# Mutating a minibinder against a ParE-like toxin domain

The target is a ParE-like toxin domain-containing protein from a Dehalococcoidia bacterium, possibly represented here by just one domain. Its binding site combines an N-terminal strand, whose backbone offers hydrogen bonds, with a helical surface of aromatic and charged side chains.

Target sequence: MKSRTEARFWRAVDRLTPEVRRRAGIAFRQFSEDPSTRSLEFKKVGEPSLCSVRVTDAVRALGYLEGDTITWFWIGLHDEYIRRIRTS

Starting binder, 89 residues: LKVTKGERREYRAIAAELTKVYYSLARKKGAKKAMKYIIDLFKREVKLEPKMIVILRQHISILGGSEIDEDTAILIWDLYEVLDKAEAQ

Structure prediction before any mutation:
């Protein structure tokens, strides 16, 4: 499985604190090595192929999976994540 | 914002120059090599002022472009780490 990122993902990364950003980088590398890494909690959360990973207890990232490629478009706080996965 | 008019002008000029270098290298040699050059440049700097780091970090999000492949994204994470460490000192 391969990762790609969109510009809006990086704009969201820029708004994170340095500590959360460090954790996000670790999570990204863990996903690149093994998407089934337990701490990532990688799963489908919406249609048609909206997927999520856990960065911290409070922070999630969202991407769309197409074929063997996931394109990350958002990262942020759990409350906003809940709203995003409910609206489709 | 605690950036004076003179400091903002200076830091914007530096950021603009770095952006030109990045896009020129990215066009010629690809985003991965361009990003590595920027990272190596920042690793050699003895000190970056905190206000300049704030402006440069904003430009990193622009350099991410549309869709960035995995290898280039890892380098962008490396660049954020370098800048975050410099800001913390």
């Amino acid at each position: 499985m391969k990762s790609r990122t969109e510009a809006r993902f990086w704009r969201a990364v820029d708004r994170l604190t340095p500590e959360v950003r460090r954790r996000a980088g670790i999570a990204f590398r863990q996903f690149s090595e093994d998407p089934s890494t337990r701490s990532l909690e990688f799963k489908k959360v919406g249609e048609p192929s909206l997927c999520s990973v856990r960065v911290t207890d409070a922070v999630r990232a969202l991407g769309y999976l197409e074929g063997d490629t996931i394109t990350w478009f958002w990262i942020g706080l759990h409350d906003e994540y809940i709203r995003r996965i409910r609206t489709s | 914002l605690k950036v004076t008019k003179g400091e903002r002008r200076e830091y914007r000029a530096i950021a603009a120059e770095l952006t030109k270098v990045y896009y020129s290298l990215a066009r010629k040699k690809g985003a991965k090599k361009a990003m590595k050059y920027i990272i190596d440049l920042f690793k050699r700097e003895v000190k970056l002022e905190p206000k300049m780091i704030v402006i440069l970090r904003q430009h990193i999000s622009i350099l991410g472009g549309s869709e960035i492949d995995e290898d280039t994204a890892i380098l962008i994470w490396d660049l954020y780490e370098v800048l975050d460490k410099a800001e913390a000192q």

The binder's fourth helix supplies most of the starting interface. Its W77 nestles among target F9, W10, V13, R21, A24, G25 and F28, while its D78 and D84 form salt bridges with target R29 and R21, respectively. The preceding loop runs along the target's strand.

Each variant is built on, and compared with, the best design so far, called the reference. All structures and outcomes express a prediction model's judgment of the interface, with nothing measured in a laboratory.

## E67→Y, E70→D and D84→F

With E67→Y, E70→D and D84→F, the design is less likely to bind, by the model. The new aromatics, in the loop and fourth helix, lie against the target but give up salt bridges to its R4 and R21. The shorter D70 no longer reaches target S32. Added packing may not repay these polar losses, and the starting design remains the reference.

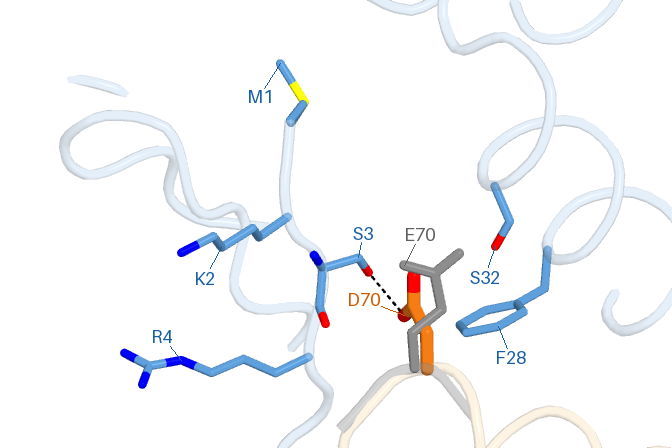
E70→D near target S3, F28 and S32, with the old side chain gray, the new one orange and target residues blue. Dashes in these pictures mark polar contacts in a single prediction; the text follows the consensus of the predictions, so the two can differ.

## I39→V

I39→V makes binding more likely, by the model, and is carried forward. Neither side chain at this second-helix position keeps contact with the target, so the interface does not explain the gain.

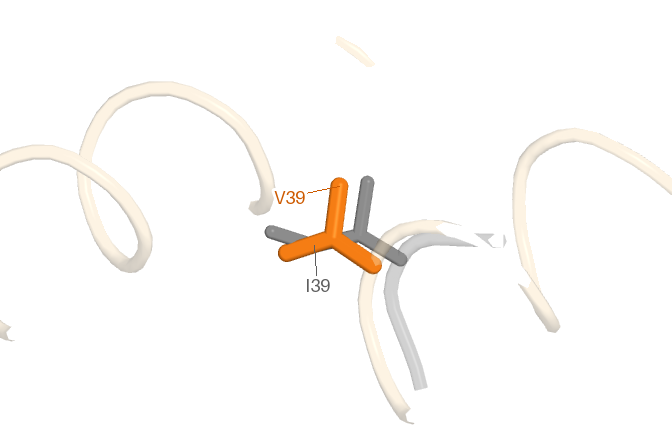
I39→V, with no target residue near enough to draw.

## I68→N and E70→K

Combining I68→N and E70→K gives a variant the model finds far more likely to bind, and it becomes the reference. Loop residue 68 and helix residue 70 keep their backbone hydrogen bonds to target T5 and S3, although K70 lets go of target S32.

Elsewhere, binder Y80 gains a hydrogen bond to target D14, binder E67 settles against target R4, and binder R57 is no longer near the like-charged target R21. These adjustments may outweigh contacts lost by binder S61 and S66, but neither mutation can be credited alone.

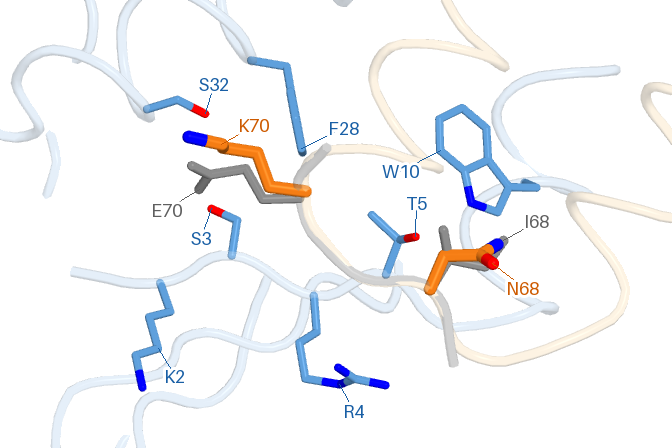
I68→N and E70→K beside target S3, T5, F28 and S32.

## Y80→N

After Y80→N, binding is much less likely, by the model. The fourth-helix tyrosine rests against target V13 and R21 and hydrogen-bonds to target D14, whereas asparagine retains only the R21 contact. It probably lacks the reach and ring surface to span this patch, and Y80 stays.

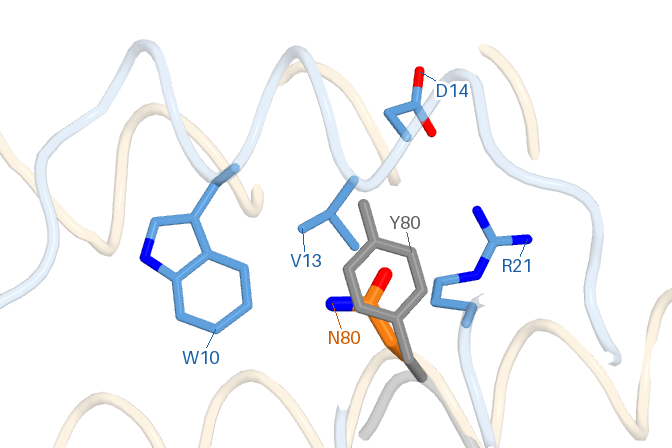
Y80→N with target W10, V13, D14 and R21.

## N68→S and I76→V

The model rates the variant with N68→S and I76→V far less likely to bind, and both are dropped. S68 preserves the backbone bond to target T5, and V76 still meets target W10. However, binder E67 and K70 lose their packing against target R4 and F28. The smaller side chains may seat the loop and helix differently, though their own contacts reveal little.

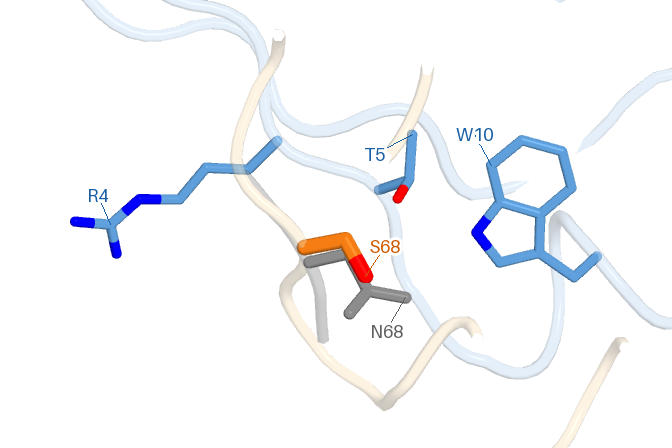
N68→S near target R4, T5 and W10.

## G65→K and D84→P

Together, G65→K and D84→P leave the design much less likely to bind in the prediction. K65, in the third helix, gains a hydrogen bond from its backbone to target R4, but the binder shifts and its N68 and K70 lose their backbone pairing with the strand. P84 gives up contact with target P18 and the bridge to target R21. Proline, lacking a backbone NH, may also disturb the fourth helix. Neither is kept.

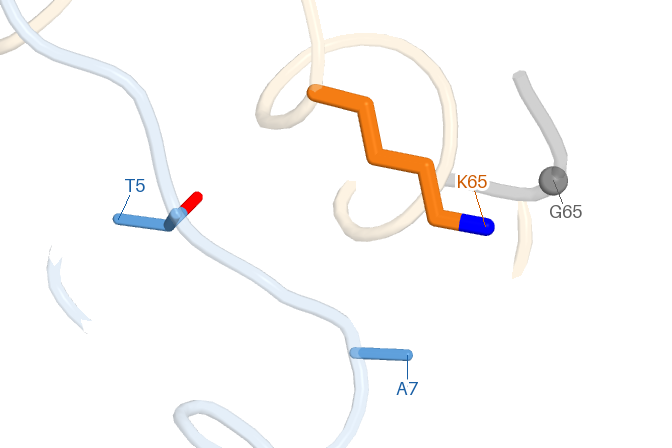
G65→K near target T5 and A7, with the old binder superimposed on the new pose.

## E7→Q

By the model, E7→Q makes binding far less likely, so the reference stands. The mutation removes a charge from the binder's first helix, at a position with no lasting target contact before or after. The contacts offer no explanation.

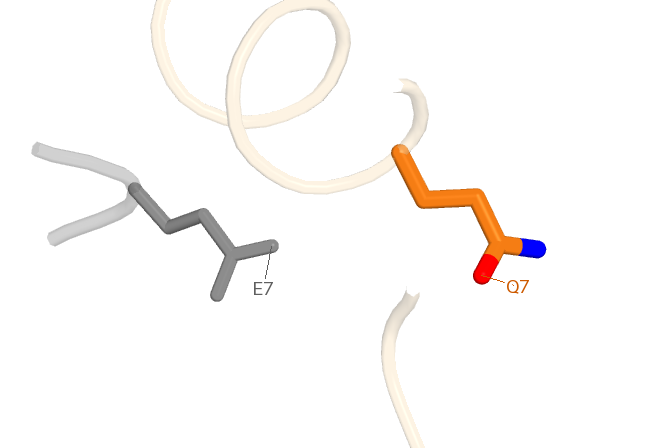
E7→Q, with the old binder superimposed on the new pose and no target residue close enough to show.

## R57→A and E81→S

The variant carrying R57→A and E81→S is much less likely to bind, according to the model, and is set aside. R57, in the third helix, only grazes target D14, while E81, in the fourth, forms a salt bridge with target R29. Both contacts disappear, as do the binder loop's bridge to target R4 and backbone bond to target T5. Lost charge pairing plausibly contributes.

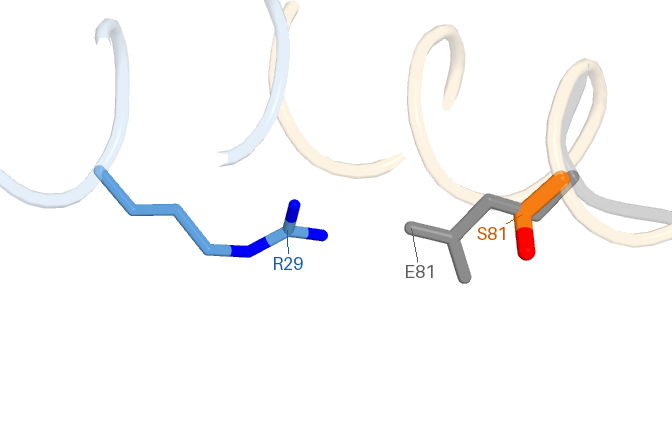
E81→S opposite target R29.

## D78→R and E81→D

With D78→R and E81→D, modelled binding is far less likely. Both original acids pair with target R29, and neither replacement does. Arginine brings the same charge as that partner, while aspartate stays negative but may be too short. The reference keeps D78 and E81.

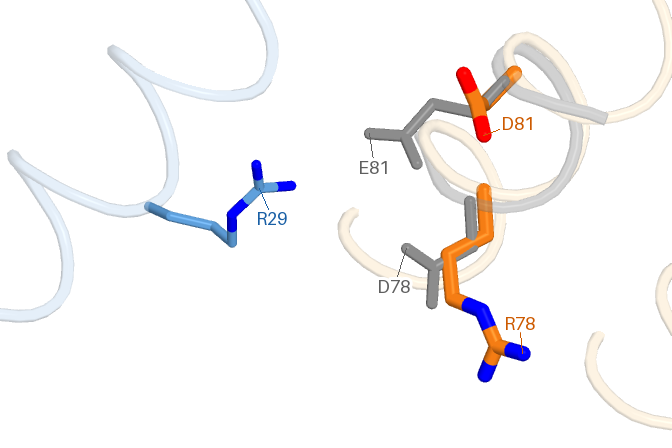
D78→R and E81→D with target R29.

## G64→L and E81→H

G64→L paired with E81→H is also much less likely to bind, by the model, and is discarded. Leucine turns the third-helix glycine's glancing contact with target W10 into packing. Histidine, usually uncharged, forfeits the bridge to target R29. This again suggests a role for binder E81, although it is not mutated alone.

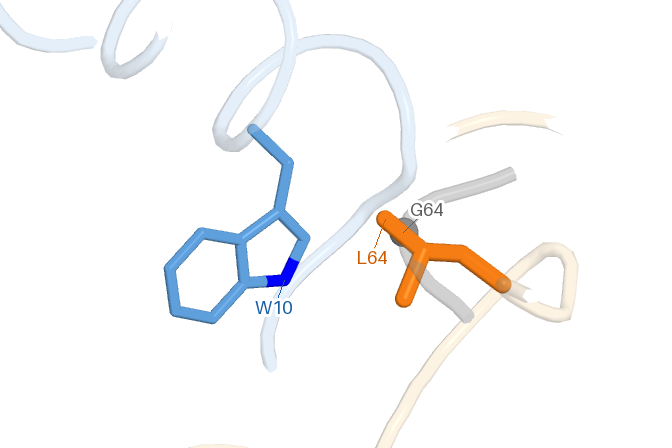
G64→L beside target W10.

## A13→K, M52→F and K70→E

Introducing A13→K, M52→F and K70→E makes the design more likely to bind, by the model, and all three enter the reference. Binder positions 13 and 52, in the first and third helices, have no persistent target contact either way.

The restored E70 keeps the contacts lysine makes, and adds packing against target S3 and a side-chain hydrogen bond to its backbone. A carboxylate can accept a bond from a backbone NH, which lysine's amine cannot. That may help, but so may the other mutations.

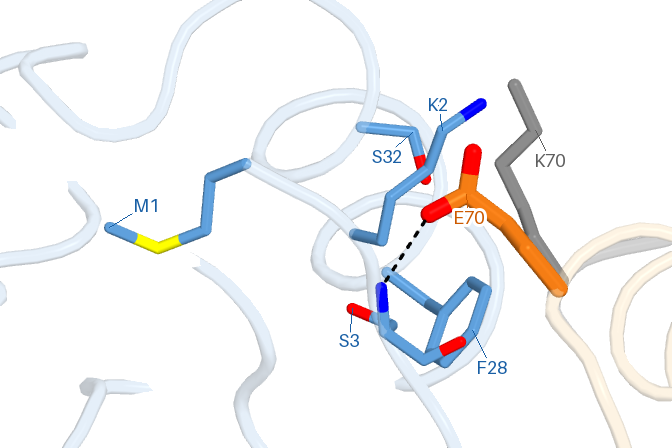
K70→E near target K2, S3, F28 and S32.

## A73→V

A73→V yields a variant the model considers far less likely to bind, so alanine stays. This fourth-helix alanine fits against target W10 and F28. Valine leaves target F28 and meets target R4 and T5, while the binder loop loses its salt bridge and backbone pairing with those residues. The branched side chain probably crowds the loop away from the strand.

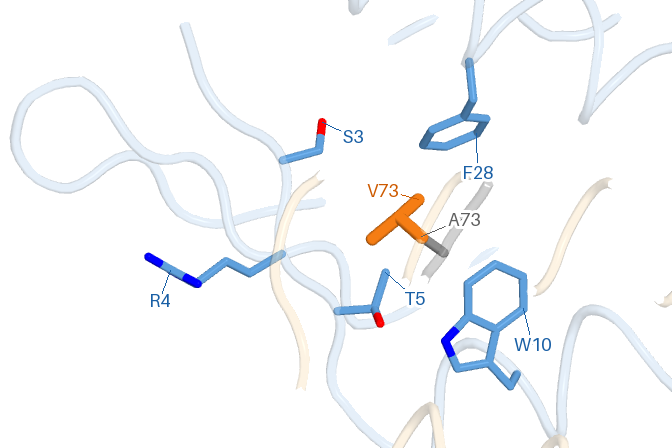
A73→V among target R4, T5, W10 and F28.

## G65→I and N68→H

For G65→I with N68→H, binding is much less likely, by the model, and neither is retained. Isoleucine adds packing with target A7, W10 and R11, and histidine preserves backbone pairing with target T5. Binder R57 again approaches target R21, a possible repulsion, but the contacts do not clearly account for so large a drop.

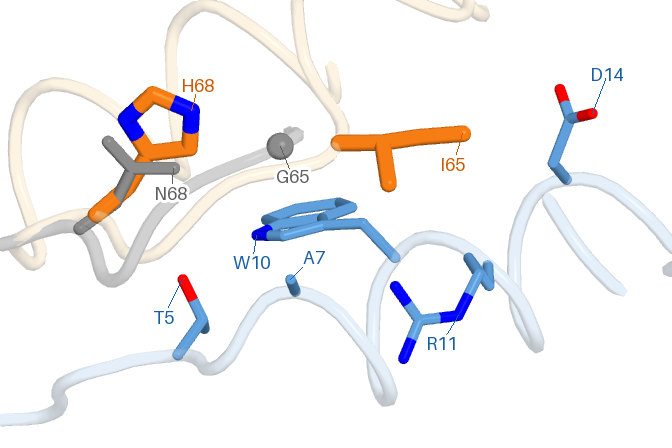
G65→I and N68→H with target T5, A7, W10 and R11.

## N68→T

N68→T leaves the design about as likely to bind as before, by the model. Threonine keeps the backbone bond to target T5 and adds a side-chain hydrogen bond to it, while binder E70 regains one to target S32. Such bonds may merely replace bonds to water. The reference keeps N68.

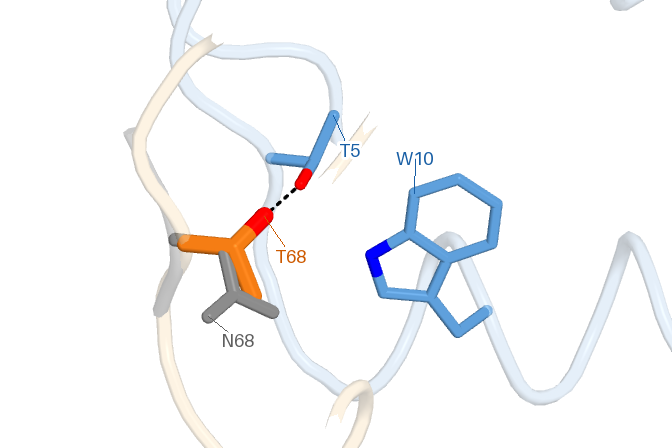
N68→T beside target T5 and W10.

## G64→V, G65→V and A73→L

The model judges the combination of G64→V, G65→V and A73→L far less likely to bind, and it is dropped. V64 rests on target W10, and V65 only brushes target A7. Like valine before it, L73 reaches target R4 and T5 as the loop loses its bridge and backbone pairing there. This fits crowding at position 73, though replacing the flexible glycines may also cost something.

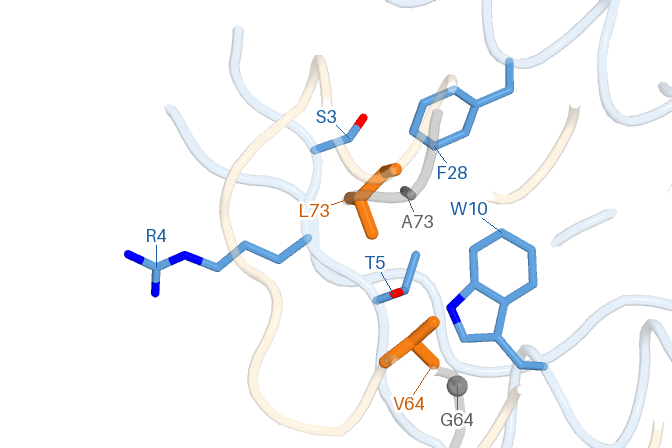
A73→L and G64→V near target R4, T5, W10 and F28.

## E67→W

With E67→W, the design is much less likely to bind, by the model, so glutamate remains. Tryptophan still lies against target R4 but cannot form a salt bridge. This loop position appears to benefit more from complementary charge than from bulk.

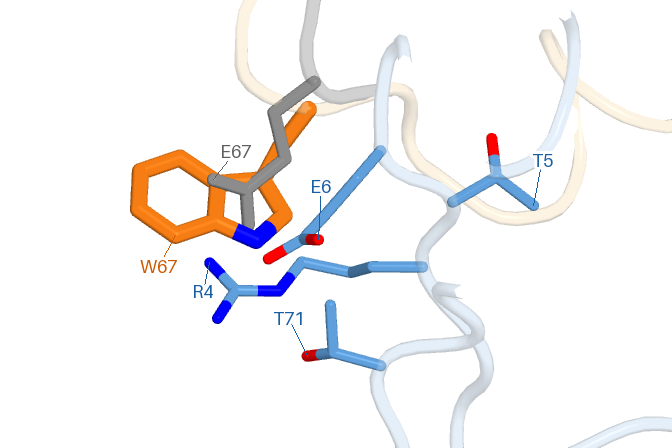
E67→W with target R4, T5, E6 and T71.

## The design with A13→K, I39→V, M52→F and I68→N

Best design overall: LKVTKGERREYRKIAAELTKVYYSLARKKGAKKAMKYIVDLFKREVKLEPKFIVILRQHISILGGSENDEDTAILIWDLYEVLDKAEAQ

Four mutations survive, since binder position 70 returns to glutamate. The model is confident in this interface and finds the design far more likely to bind than the starting one.

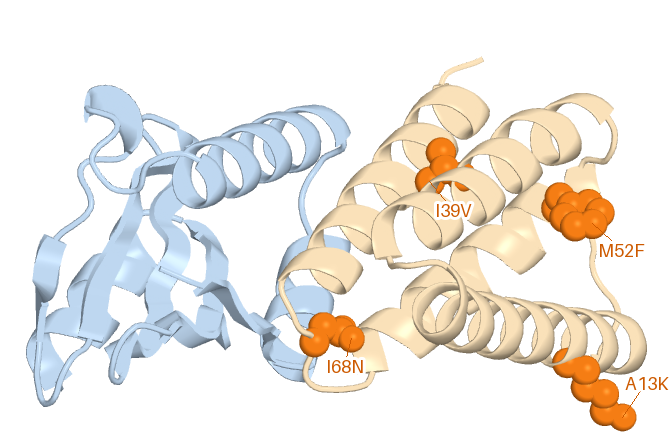
The final complex, with the target pale blue, the binder pale orange and side chains that differ from the start as orange spheres.

## What this target wants from a binder

The predictions favor a helix with a hydrophobic face over target W10 and F28. Binder W77 sits at its center, supported by I74 and I76, though none is tested alone. Binder position 73 does best with small alanine, and position 80 with a tyrosine that both packs and reaches target D14.

Around that core, the model prefers acids facing arginines: binder E67 with target R4, binder D78 and E81 near target R29, and binder D84 with target R21. It also favors backbone pairing of binder positions 68 and 70 with target T5 and S3, with asparagine or threonine at 68 and, in the best design, glutamate at 70.

The predictions argue against enlarging binder A73, shortening Y80 or removing those salt bridges. Variants replacing binder G64 or G65 also fare poorly, though always alongside other mutations. Extra contacts alone do not assure better predicted binding, and positions away from the target, such as binder 7 and 39, can move it either way.